Target, the tRNA threonylcarbamoyltransferase dimerization subunit TsaB from a Candidatus Saccharibacteria bacterium: MNILAIRTDKPEAELYAYKDKVELGQLKWQAHLKLSGTIHQKIEEILNKSSISLSELGGIVVFEGPGSFTGLRIGITVANALAYAQAIPVVACAGDDWLNEGIDRLASGNNDKIAKPEYGAPPHITQPRK

Starting binder, a 126-residue nanobody: EVQLVESGGGLVQAGGSLRLFCAASGFTVSDYFMAWLRQAPGKRREWVADIFISGFIIYADSVKDRFTISRDNAKNTVSLQMNSLKPEDTAIYFCARGAEDWSDDGEDEDGEYDYWGQGTQVTVSS

Predicted structure:
Amino acid sequence: MNILAIRTDKPEAELYAYKDKVELGQLKWQAHLKLSGTIHQKIEEILNKSSISLSELGGIVVFEGPGSFTGLRIGITVANALAYAQAIPVVACAGDDWLNEGIDRLASGNNDKIAKPEYGAPPHITQPRK
Amino acid sequence: EVQLVESGGGLVQAGGSLRLFCAASGFTVSDYFMAWLRQAPGKRREWVADIFISGFIIYADSVKDRFTISRDNAKNTVSLQMNSLKPEDTAIYFCARGAEDWSDDGEDEDGEYDYWGQGTQVTVSS
Repeated sequence: MNILAIRTDKPEAELYAYKDKVELGQLKWQAHLKLSGTIHQKIEEILNKSSISLSELGGIVVFEGPGSFTGLRIGITVANALAYAQAIPVVACAGDDWLNEGIDRLASGNNDKIAKPEYGAPPHITQPRK
Repeated sequence: EVQLVESGGGLVQAGGSLRLFCAASGFTVSDYFMAWLRQAPGKRREWVADIFISGFIIYADSVKDRFTISRDNAKNTVSLQMNSLKPEDTAIYFCARGAEDWSDDGEDEDGEYDYWGQGTQVTVSS
């Protein structure tokens, strides 16, 4: 199974390509405010470097959080859109072993269908900056 | 001076529509990601929609397919078209500008925005 893993919880975004349990490649970049404008090109880049076409993807692992609300929303939205377009499973995972857990879940036939974020603490009301 | 001024709120019956506007001054809206958030009485502030510099748009699940965020670069405004309104949409609606540096710790979504408007009240009667 060819797997794309997506992690966008912090300014440095991360992509991984796997075939089953074997890592084919990884790509990290300082995305910051440019995440929404760069992530699609970076996905194409890692798939090309790993010799995987988009149609050969068998599943997606996405990091669900905790982390940046804005970063997580972008990464999870892209993961869900890609899973829908390719008709492949998507799983959302957290923790230090999120990637291996996600690969195992895909291998077991799991599909979240729509990945959801796990944000950190609940939002708080803050004073507007001037 | 950076300012955001929301308008277009009011009283509407359930099933109705409203369009909110956010007039920005002191910066160009297309240079920042912009958002709408809302706060219902006695509730925490809730994110509604983002529009990113690239034009990429994301909605909260609770408003998806009913609300539309848009940006008018010529007028330097952001808008929120709200259709099929429900009593649960009753809130003060805020326009916010994305901070130039996000926090990566996930502690506080409000910390991802550096400027806010005063808010505009939307009231949806049953």

The site combined target loops around Lys10, Leu33 and Ser68 with helical surface at Ser36 and from Phe69 to Thr77. The binder's Phe52, Phe56 and Ile58 covered the helices, its Asp50 and Glu109 formed salt bridges with target Arg73, and its Trp102 and Glu112 met target Ser68 and Thr70. Numbering ran sequentially along each chain, without an antibody scheme. All structures and outcomes were computed rather than measured, and real binding may differ.

Mutant 1, p.Glu100Trp + p.Asp108Gln, appeared to compromise predicted binding relative to the start, which remained the incumbent. Both CDR3 acids had been peripheral, Glu100 grazing target Leu33 and Asp108 grazing target Phe69 and His124. The mutant could not be placed reliably on the target, a result those faint contacts did not explain.

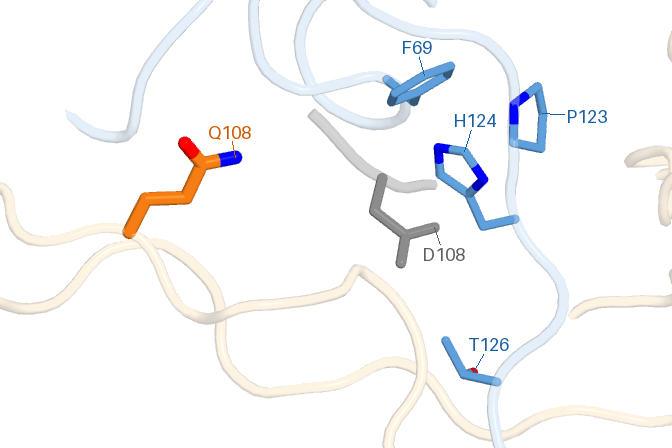
The p.Asp108Gln change, overlaid on the earlier pose near target Phe69, Pro123 and His124, with the old side chain gray, the new one orange and target residues blue. The close-ups each come from a single predicted structure, whose polar contacts are dashed; the description keeps to bonds found in a majority of the models.

Introduced into the incumbent, p.Asp108Ser + p.Glu112Met was a setback for predicted binding. In CDR3, Glu112 had hydrogen-bonded to target Ser68 and Thr70 and to the backbone of Phe69 and Thr70. No dependable binding geometry emerged for the mutant. Methionine cannot reproduce a carboxylate's network, a plausible cause, although the Asp108 change may have contributed.

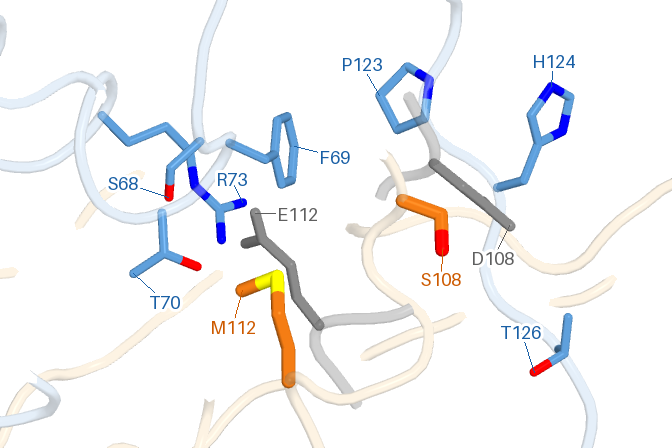
Changes p.Asp108Ser + p.Glu112Met with target Ser68, Phe69, Thr70 and His124.

With p.Glu107Trp + p.Glu109Ile introduced, predicted affinity fell. CDR3 Glu109 had rested against target Phe69 and paired with Arg73, whereas binder Glu107 had only brushed target Ala121. The mutant's placement was uncertain. Isoleucine cannot form the salt bridge, which may have mattered, as may the added bulk of tryptophan.

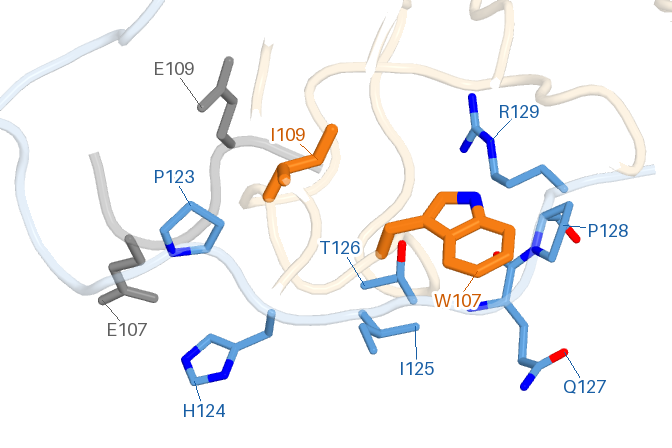
Changes p.Glu107Trp + p.Glu109Ile, overlaid on the earlier pose, with target Pro123 through Arg129.

Mutant 4, p.Ser54Gly + p.Gly106Asp, appeared neutral in the prediction and was not kept. CDR2 Ser54 gave up its hydrogen bond to target Ser36. In CDR3, Gly106 had skimmed target Gly67, Ser68 and Ala121, and the aspartate found no lasting partner. The serine's bond therefore seemed dispensable in this background.

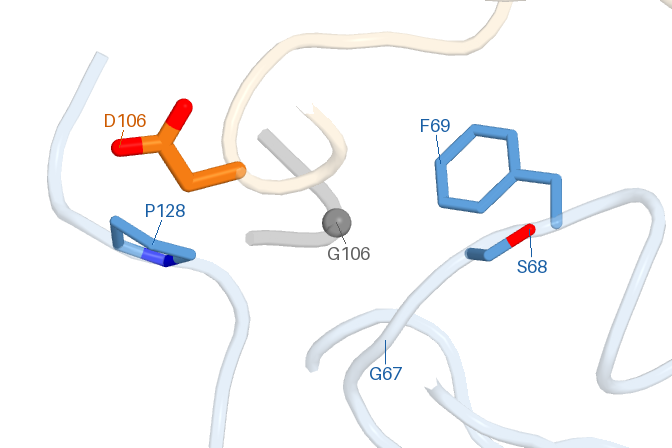
The p.Gly106Asp change with target Gly67, Ser68 and Phe69.

Introduced into the incumbent, p.Phe56Ile + p.Asp104Trp was neutral for modelled binding and was set aside. The smaller CDR2 Ile56 kept target Ser36 but lost Ile74 and Thr77. CDR3 position 104 traded target Lys10 and Pro11 for Pro66 through Phe69. The binder shifted, gaining contacts through Ile53 and Ser54 and losing some through Ile58 and Tyr113, so gains and losses may have cancelled.

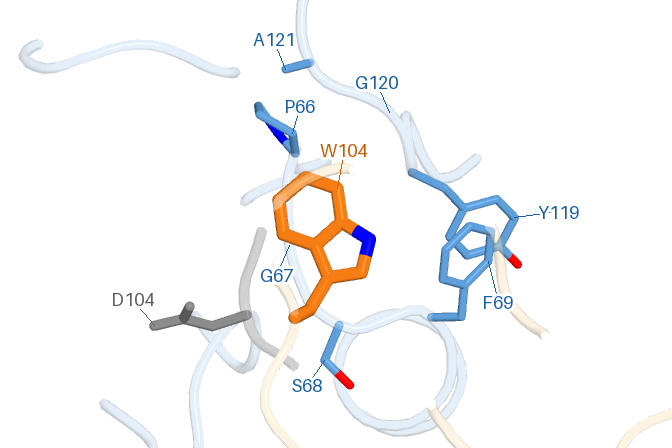
The p.Asp104Trp change with target Pro66 through Phe69, the old binder overlaid on the new pose.

With p.Ile53Glu + p.Phe56Met introduced, predicted affinity rose sharply, and this mutant became the incumbent. In CDR2, Ile53 had lacked a stable partner, whereas Glu53 hydrogen-bonded to target Ser36. Flexible Met56 preserved the phenylalanine's contacts with target Ser36, Ile74 and Thr77. Binder Gly106 gained a backbone hydrogen bond with target Gly120, while binder Trp102 left target Leu33 and binder Tyr113 lost its bond to target Arg73. The glutamate's new bond was a likely contributor, though neither change was tested alone.

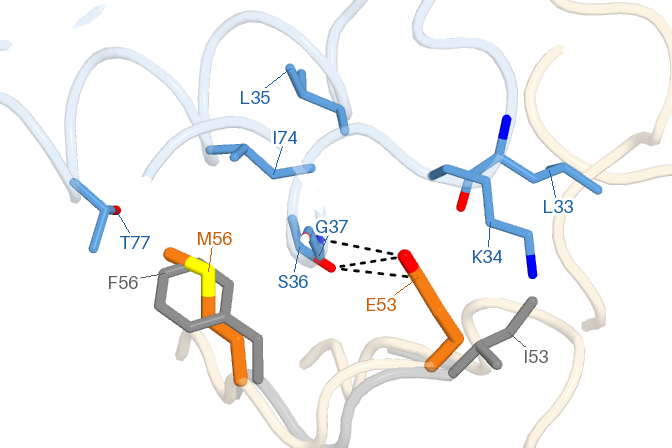
Changes p.Ile53Glu + p.Phe56Met with target Leu33 through Gly37, Ile74 and Thr77.

Mutant 7, p.Phe52Tyr + p.Gly106Ala, appeared to boost predicted binding and was carried forward. CDR2 Tyr52 covered target Ser36, Thr70 and Ile74 as phenylalanine had, and binder Ala106 lost the bond to target Gly120. The binder moved, letting its Glu53 bond to the backbone of target Leu35 and Ser36, and its Ser54 backbone bond to target Ser36. The benefit may have come from this reseating of CDR2.

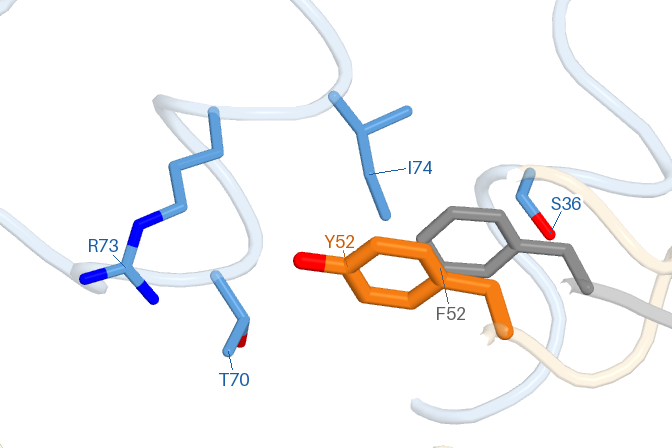
The p.Phe52Tyr change with target Ser36, Thr70, Arg73 and Ile74.

Introduced into the new incumbent, p.Glu53Leu + p.Trp102Gln was a large setback for predicted binding. Binder Glu53 had bonded to the backbone of target Leu35, Ser36 and Gly37, at the start of a helix, where exposed amides generally suit a carboxylate. Leucine cannot accept such bonds and made only glancing contact. Binder Gln102 retained target His32 and a bond to Ser68, but lost the tryptophan's reach to Asp9, Lys10 and Pro11. Both losses probably counted.

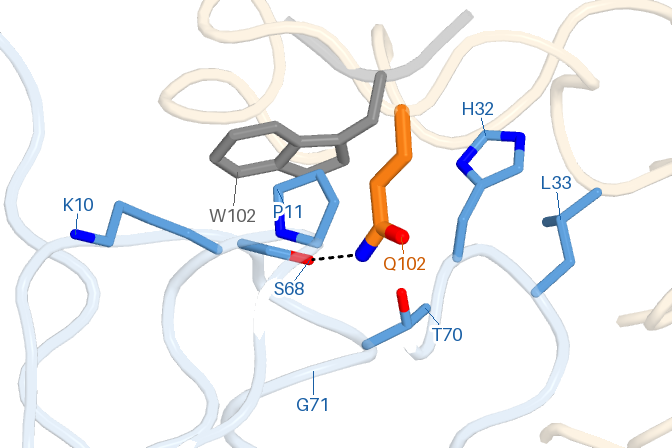
The p.Trp102Gln change with target Lys10, Pro11, His32 and Ser68.

With p.Tyr52Leu + p.Trp102Val introduced, computed affinity fell. Binder Leu52 still met target Ser36 and Ile74 but missed Thr70, and binder Val102 kept only target His32 from the tryptophan's broad footprint. Smaller aliphatic groups apparently covered the site less well than the rings, despite a new bond from binder Glu53 to the backbone of target Lys34.

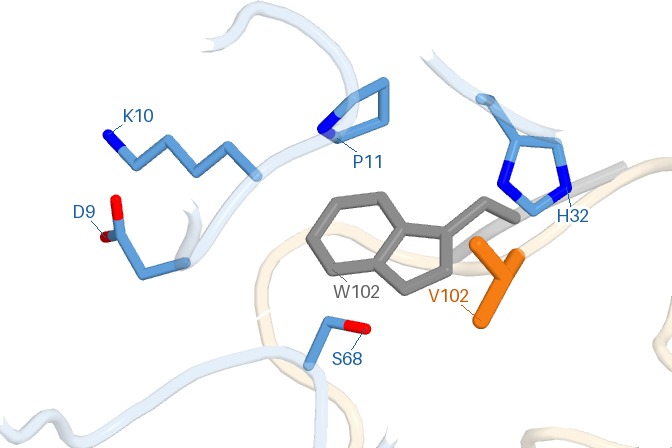
The p.Trp102Val change with target Asp9, Lys10, Pro11, His32 and Ser68.

Mutant 10, p.Phe33Tyr + p.Glu53Arg, appeared to compromise predicted binding severely. CDR1 Phe33 had lain against target Leu33 and Thr70, and binder Glu53 had held the helix start at target Leu35 through Gly37. No trustworthy complex was obtained. A cationic hydrogen-bond donor would be expected to suit those amides poorly, but the tyrosine's added hydroxyl could also have interfered.

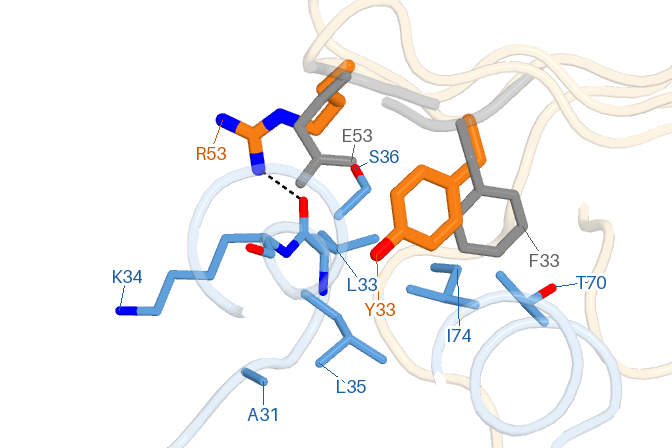
Changes p.Phe33Tyr + p.Glu53Arg with target Leu33 through Ser36, Thr70 and Ile74.

Introduced into the incumbent, p.Ser103Thr + p.Glu109Arg was a setback for modelled binding. CDR3 position 103 went from no lasting contact to a light touch on target Ser68. Binder Arg109 stayed against target Phe69 but forfeited the salt bridge to Arg73, suggesting that the charge reversal was unfavorable. Binder Glu53 and Ser54 also lost some bonds around target Leu35 and Ser36.

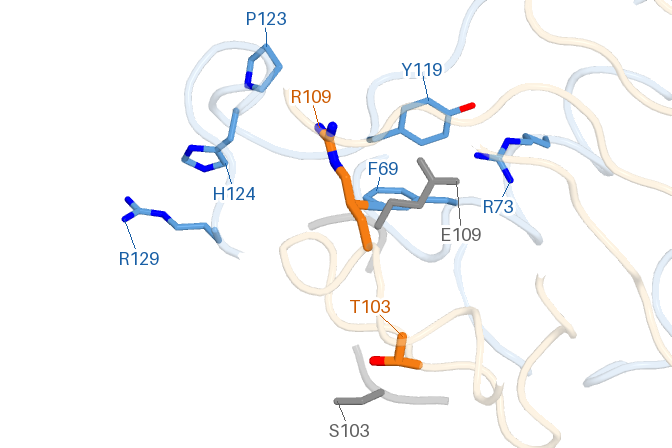
Changes p.Ser103Thr + p.Glu109Arg with target Phe69, Arg73 and Tyr119.

With p.Tyr52Phe + p.Tyr113Arg introduced, predicted affinity rose, and the mutant replaced the incumbent. Restored binder Phe52 kept target Ser36, Thr70 and Ile74. CDR3 Tyr113 had scarcely reached target Thr70 and Arg73, and its replacement put a positive charge near that arginine, so the local contacts did not explain the gain. The effect may have been indirect: binder Trp102 added target Leu35 and a bond to the His32 backbone, and binder Glu53 settled against target Ser36. Against that, binder Ala99 and Glu100 lost backbone bonds to target His32.

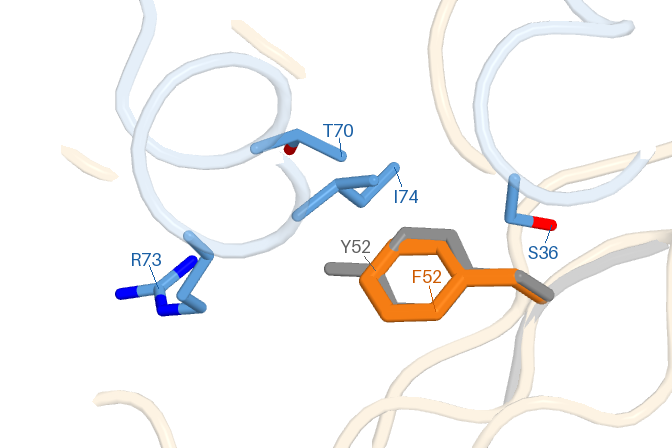
The p.Tyr52Phe change with target Ser36, Thr70, Arg73 and Ile74.

Mutant 13, p.Asp104Asn + p.Glu112Tyr, appeared to weaken predicted binding greatly. Binder Asp104 had touched target Lys10 and Gly67, despite lying near the like-charged Asp9, whereas asparagine made no persistent contact. Binder Tyr112 bonded to the backbone of target Gly67 and Phe69 but lost the bonds to Ser68 and Thr70. A single hydroxyl was probably a poor substitute for the carboxylate, though its share of the loss was not isolated.

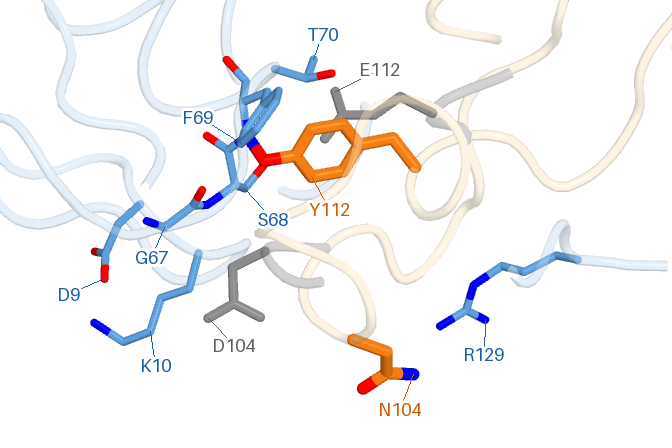
Changes p.Asp104Asn + p.Glu112Tyr with target Asp9, Lys10 and Gly67 through Thr70.

Introduced into the incumbent, p.Ala106Pro + p.Arg113Tyr was a major setback for predicted binding. Binder Ala106 had just grazed target Phe69, whereas proline lay against target Pro66 and Gly120. Binder Tyr113 removed the like charge beside target Arg73. However, the binder shifted, and its Glu53 lost target Leu33, Lys34 and the Leu35 backbone bond. Proline's rigidity may have redirected CDR3, with the reversion possibly adding to the cost.

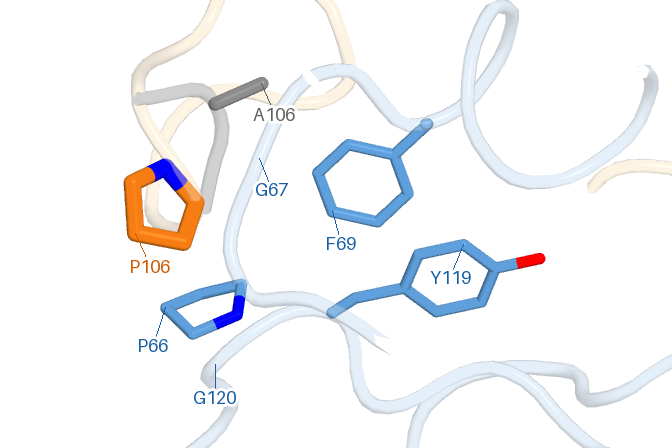
The p.Ala106Pro change with target Pro66, Phe69 and Gly120.

With p.Ser103Tyr + p.Asp105Ile introduced, modelled affinity fell. In CDR3, Tyr103 leaned on target Pro11, which serine had hardly reached, while position 105 had no stable partner before or after. Binder Glu53 and Ser54 lost part of their hold on target Leu35 and Ser36, which may have outweighed the new ring contact.

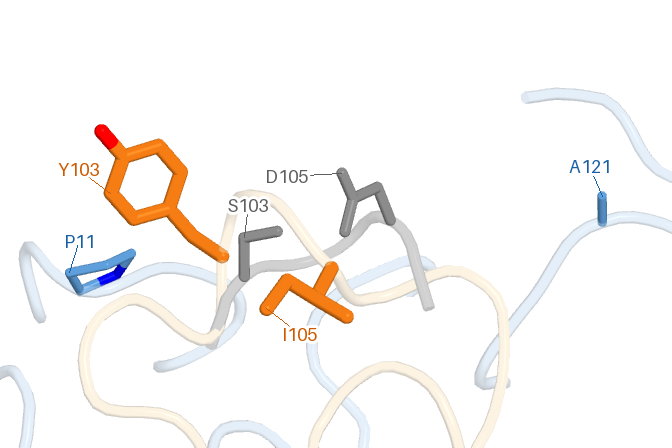
Changes p.Ser103Tyr + p.Asp105Ile with target Pro11 and Ala121.

Mutant 16, p.Asp104Ala + p.Asp108Lys, appeared to compromise predicted binding. Binder Ala104 let go of target Lys10 and Gly67, and binder Lys108 exchanged a faint contact with target Phe69 for His124 and Thr126. The backbone bond from binder Ser54 to target Ser36 also disappeared. Either the lost contacts or the less acidic CDR3 could have been responsible.

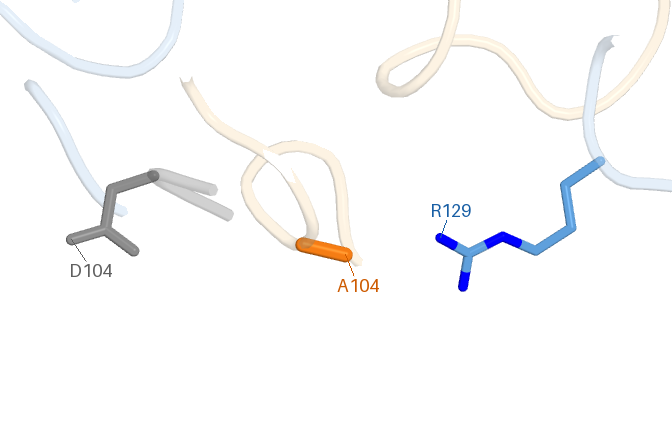
The p.Asp104Ala change with target Arg129, the old binder overlaid on the new pose.

Introduced into the incumbent, p.Glu53Tyr + p.Glu107Tyr was a large setback for computed binding. Binder Tyr53 retained only target Lys34, with none of the glutamate's hydrogen bonds. Binder position 107 moved from the fringe of target Phe69 and His124 onto Gly67. The binder shifted, separating its Tyr32 from target Leu33 and its Met56 from target Thr77. The result fitted a need for the carboxylate at binder position 53.

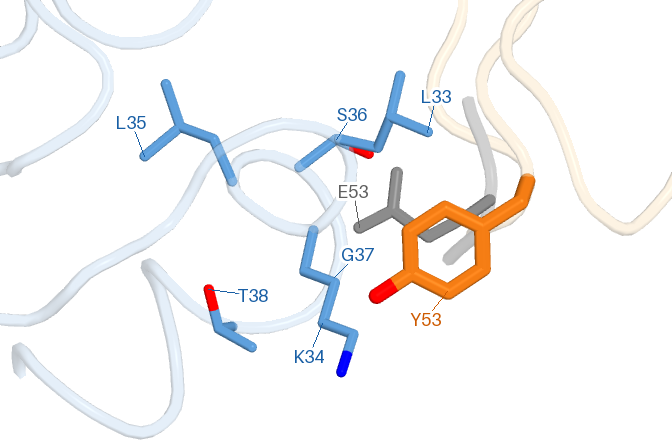
The p.Glu53Tyr change with target Leu33 through Thr38.

With p.Ser54Asn + p.Asp104Arg introduced, predicted affinity fell steeply. Binder Asn54 still bonded to target Ser36 and now reached Gly37, but binder Glu53 lost its bond to the target Leu35 backbone. Binder Arg104 kept target Gly67 and lost Lys10. Crowding of the glutamate or repulsion from that lysine might have been involved, and the paired changes left this unresolved.

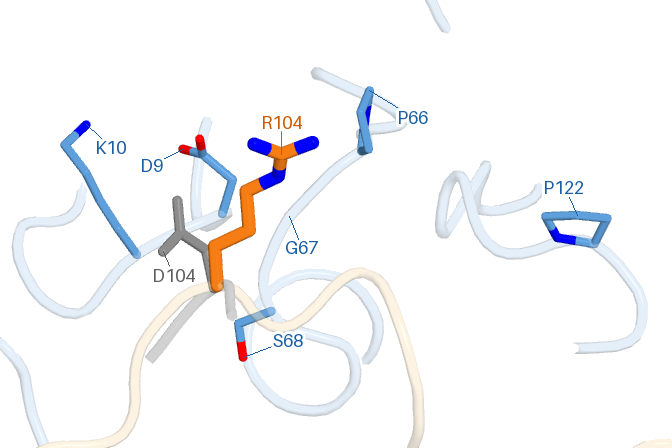
The p.Asp104Arg change with target Asp9, Lys10 and Gly67.

The best design overall was mutant 12, predicted to bind far better than the start. It carried p.Ile53Glu + p.Phe56Met + p.Gly106Ala + p.Tyr113Arg, with position 52 back at phenylalanine.

Final binder: EVQLVESGGGLVQAGGSLRLFCAASGFTVSDYFMAWLRQAPGKRREWVADIFESGMIIYADSVKDRFTISRDNAKNTVSLQMNSLKPEDTAIYFCARGAEDWSDDAEDEDGERDYWGQGTQVTVSS

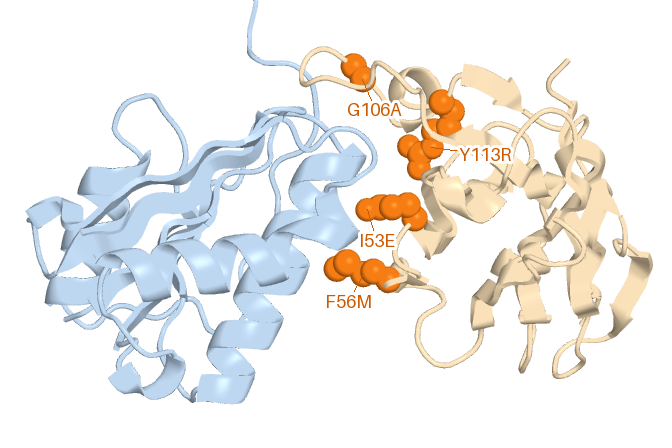
The whole final complex, with the target pale blue, the binder pale orange and side chains that differ from the start as orange spheres.

The predictions favored a binder with well-placed carboxylates, although changes always came in pairs and single-position preferences remained inferences. Binder Glu53 met the helix start at target Leu35 through Gly37, and mutants with leucine, arginine or tyrosine in its place all fared far worse. Binder Glu112 served target Ser68 through Thr70 similarly, while binder Asp50 and Glu109 paired with target Arg73.

Around these acids, the predictions favored broad nonpolar cover from the binder: an aromatic ring at 52, methionine at 56 and tryptophan at 102, supported by Tyr32, Phe33, Trp47 and Ile58. Binder Ala106 and Arg113 each accompanied a gain without a clear direct reason.

The predictions argued against shrinking the binder's rings at 52 and 102, placing proline at 106, or removing CDR3 acids, although tryptophan at 104 was tolerated in one pairing. Extra contacts from CDR3 brought no predicted benefit when CDR2 loosened its hold around target Ser36.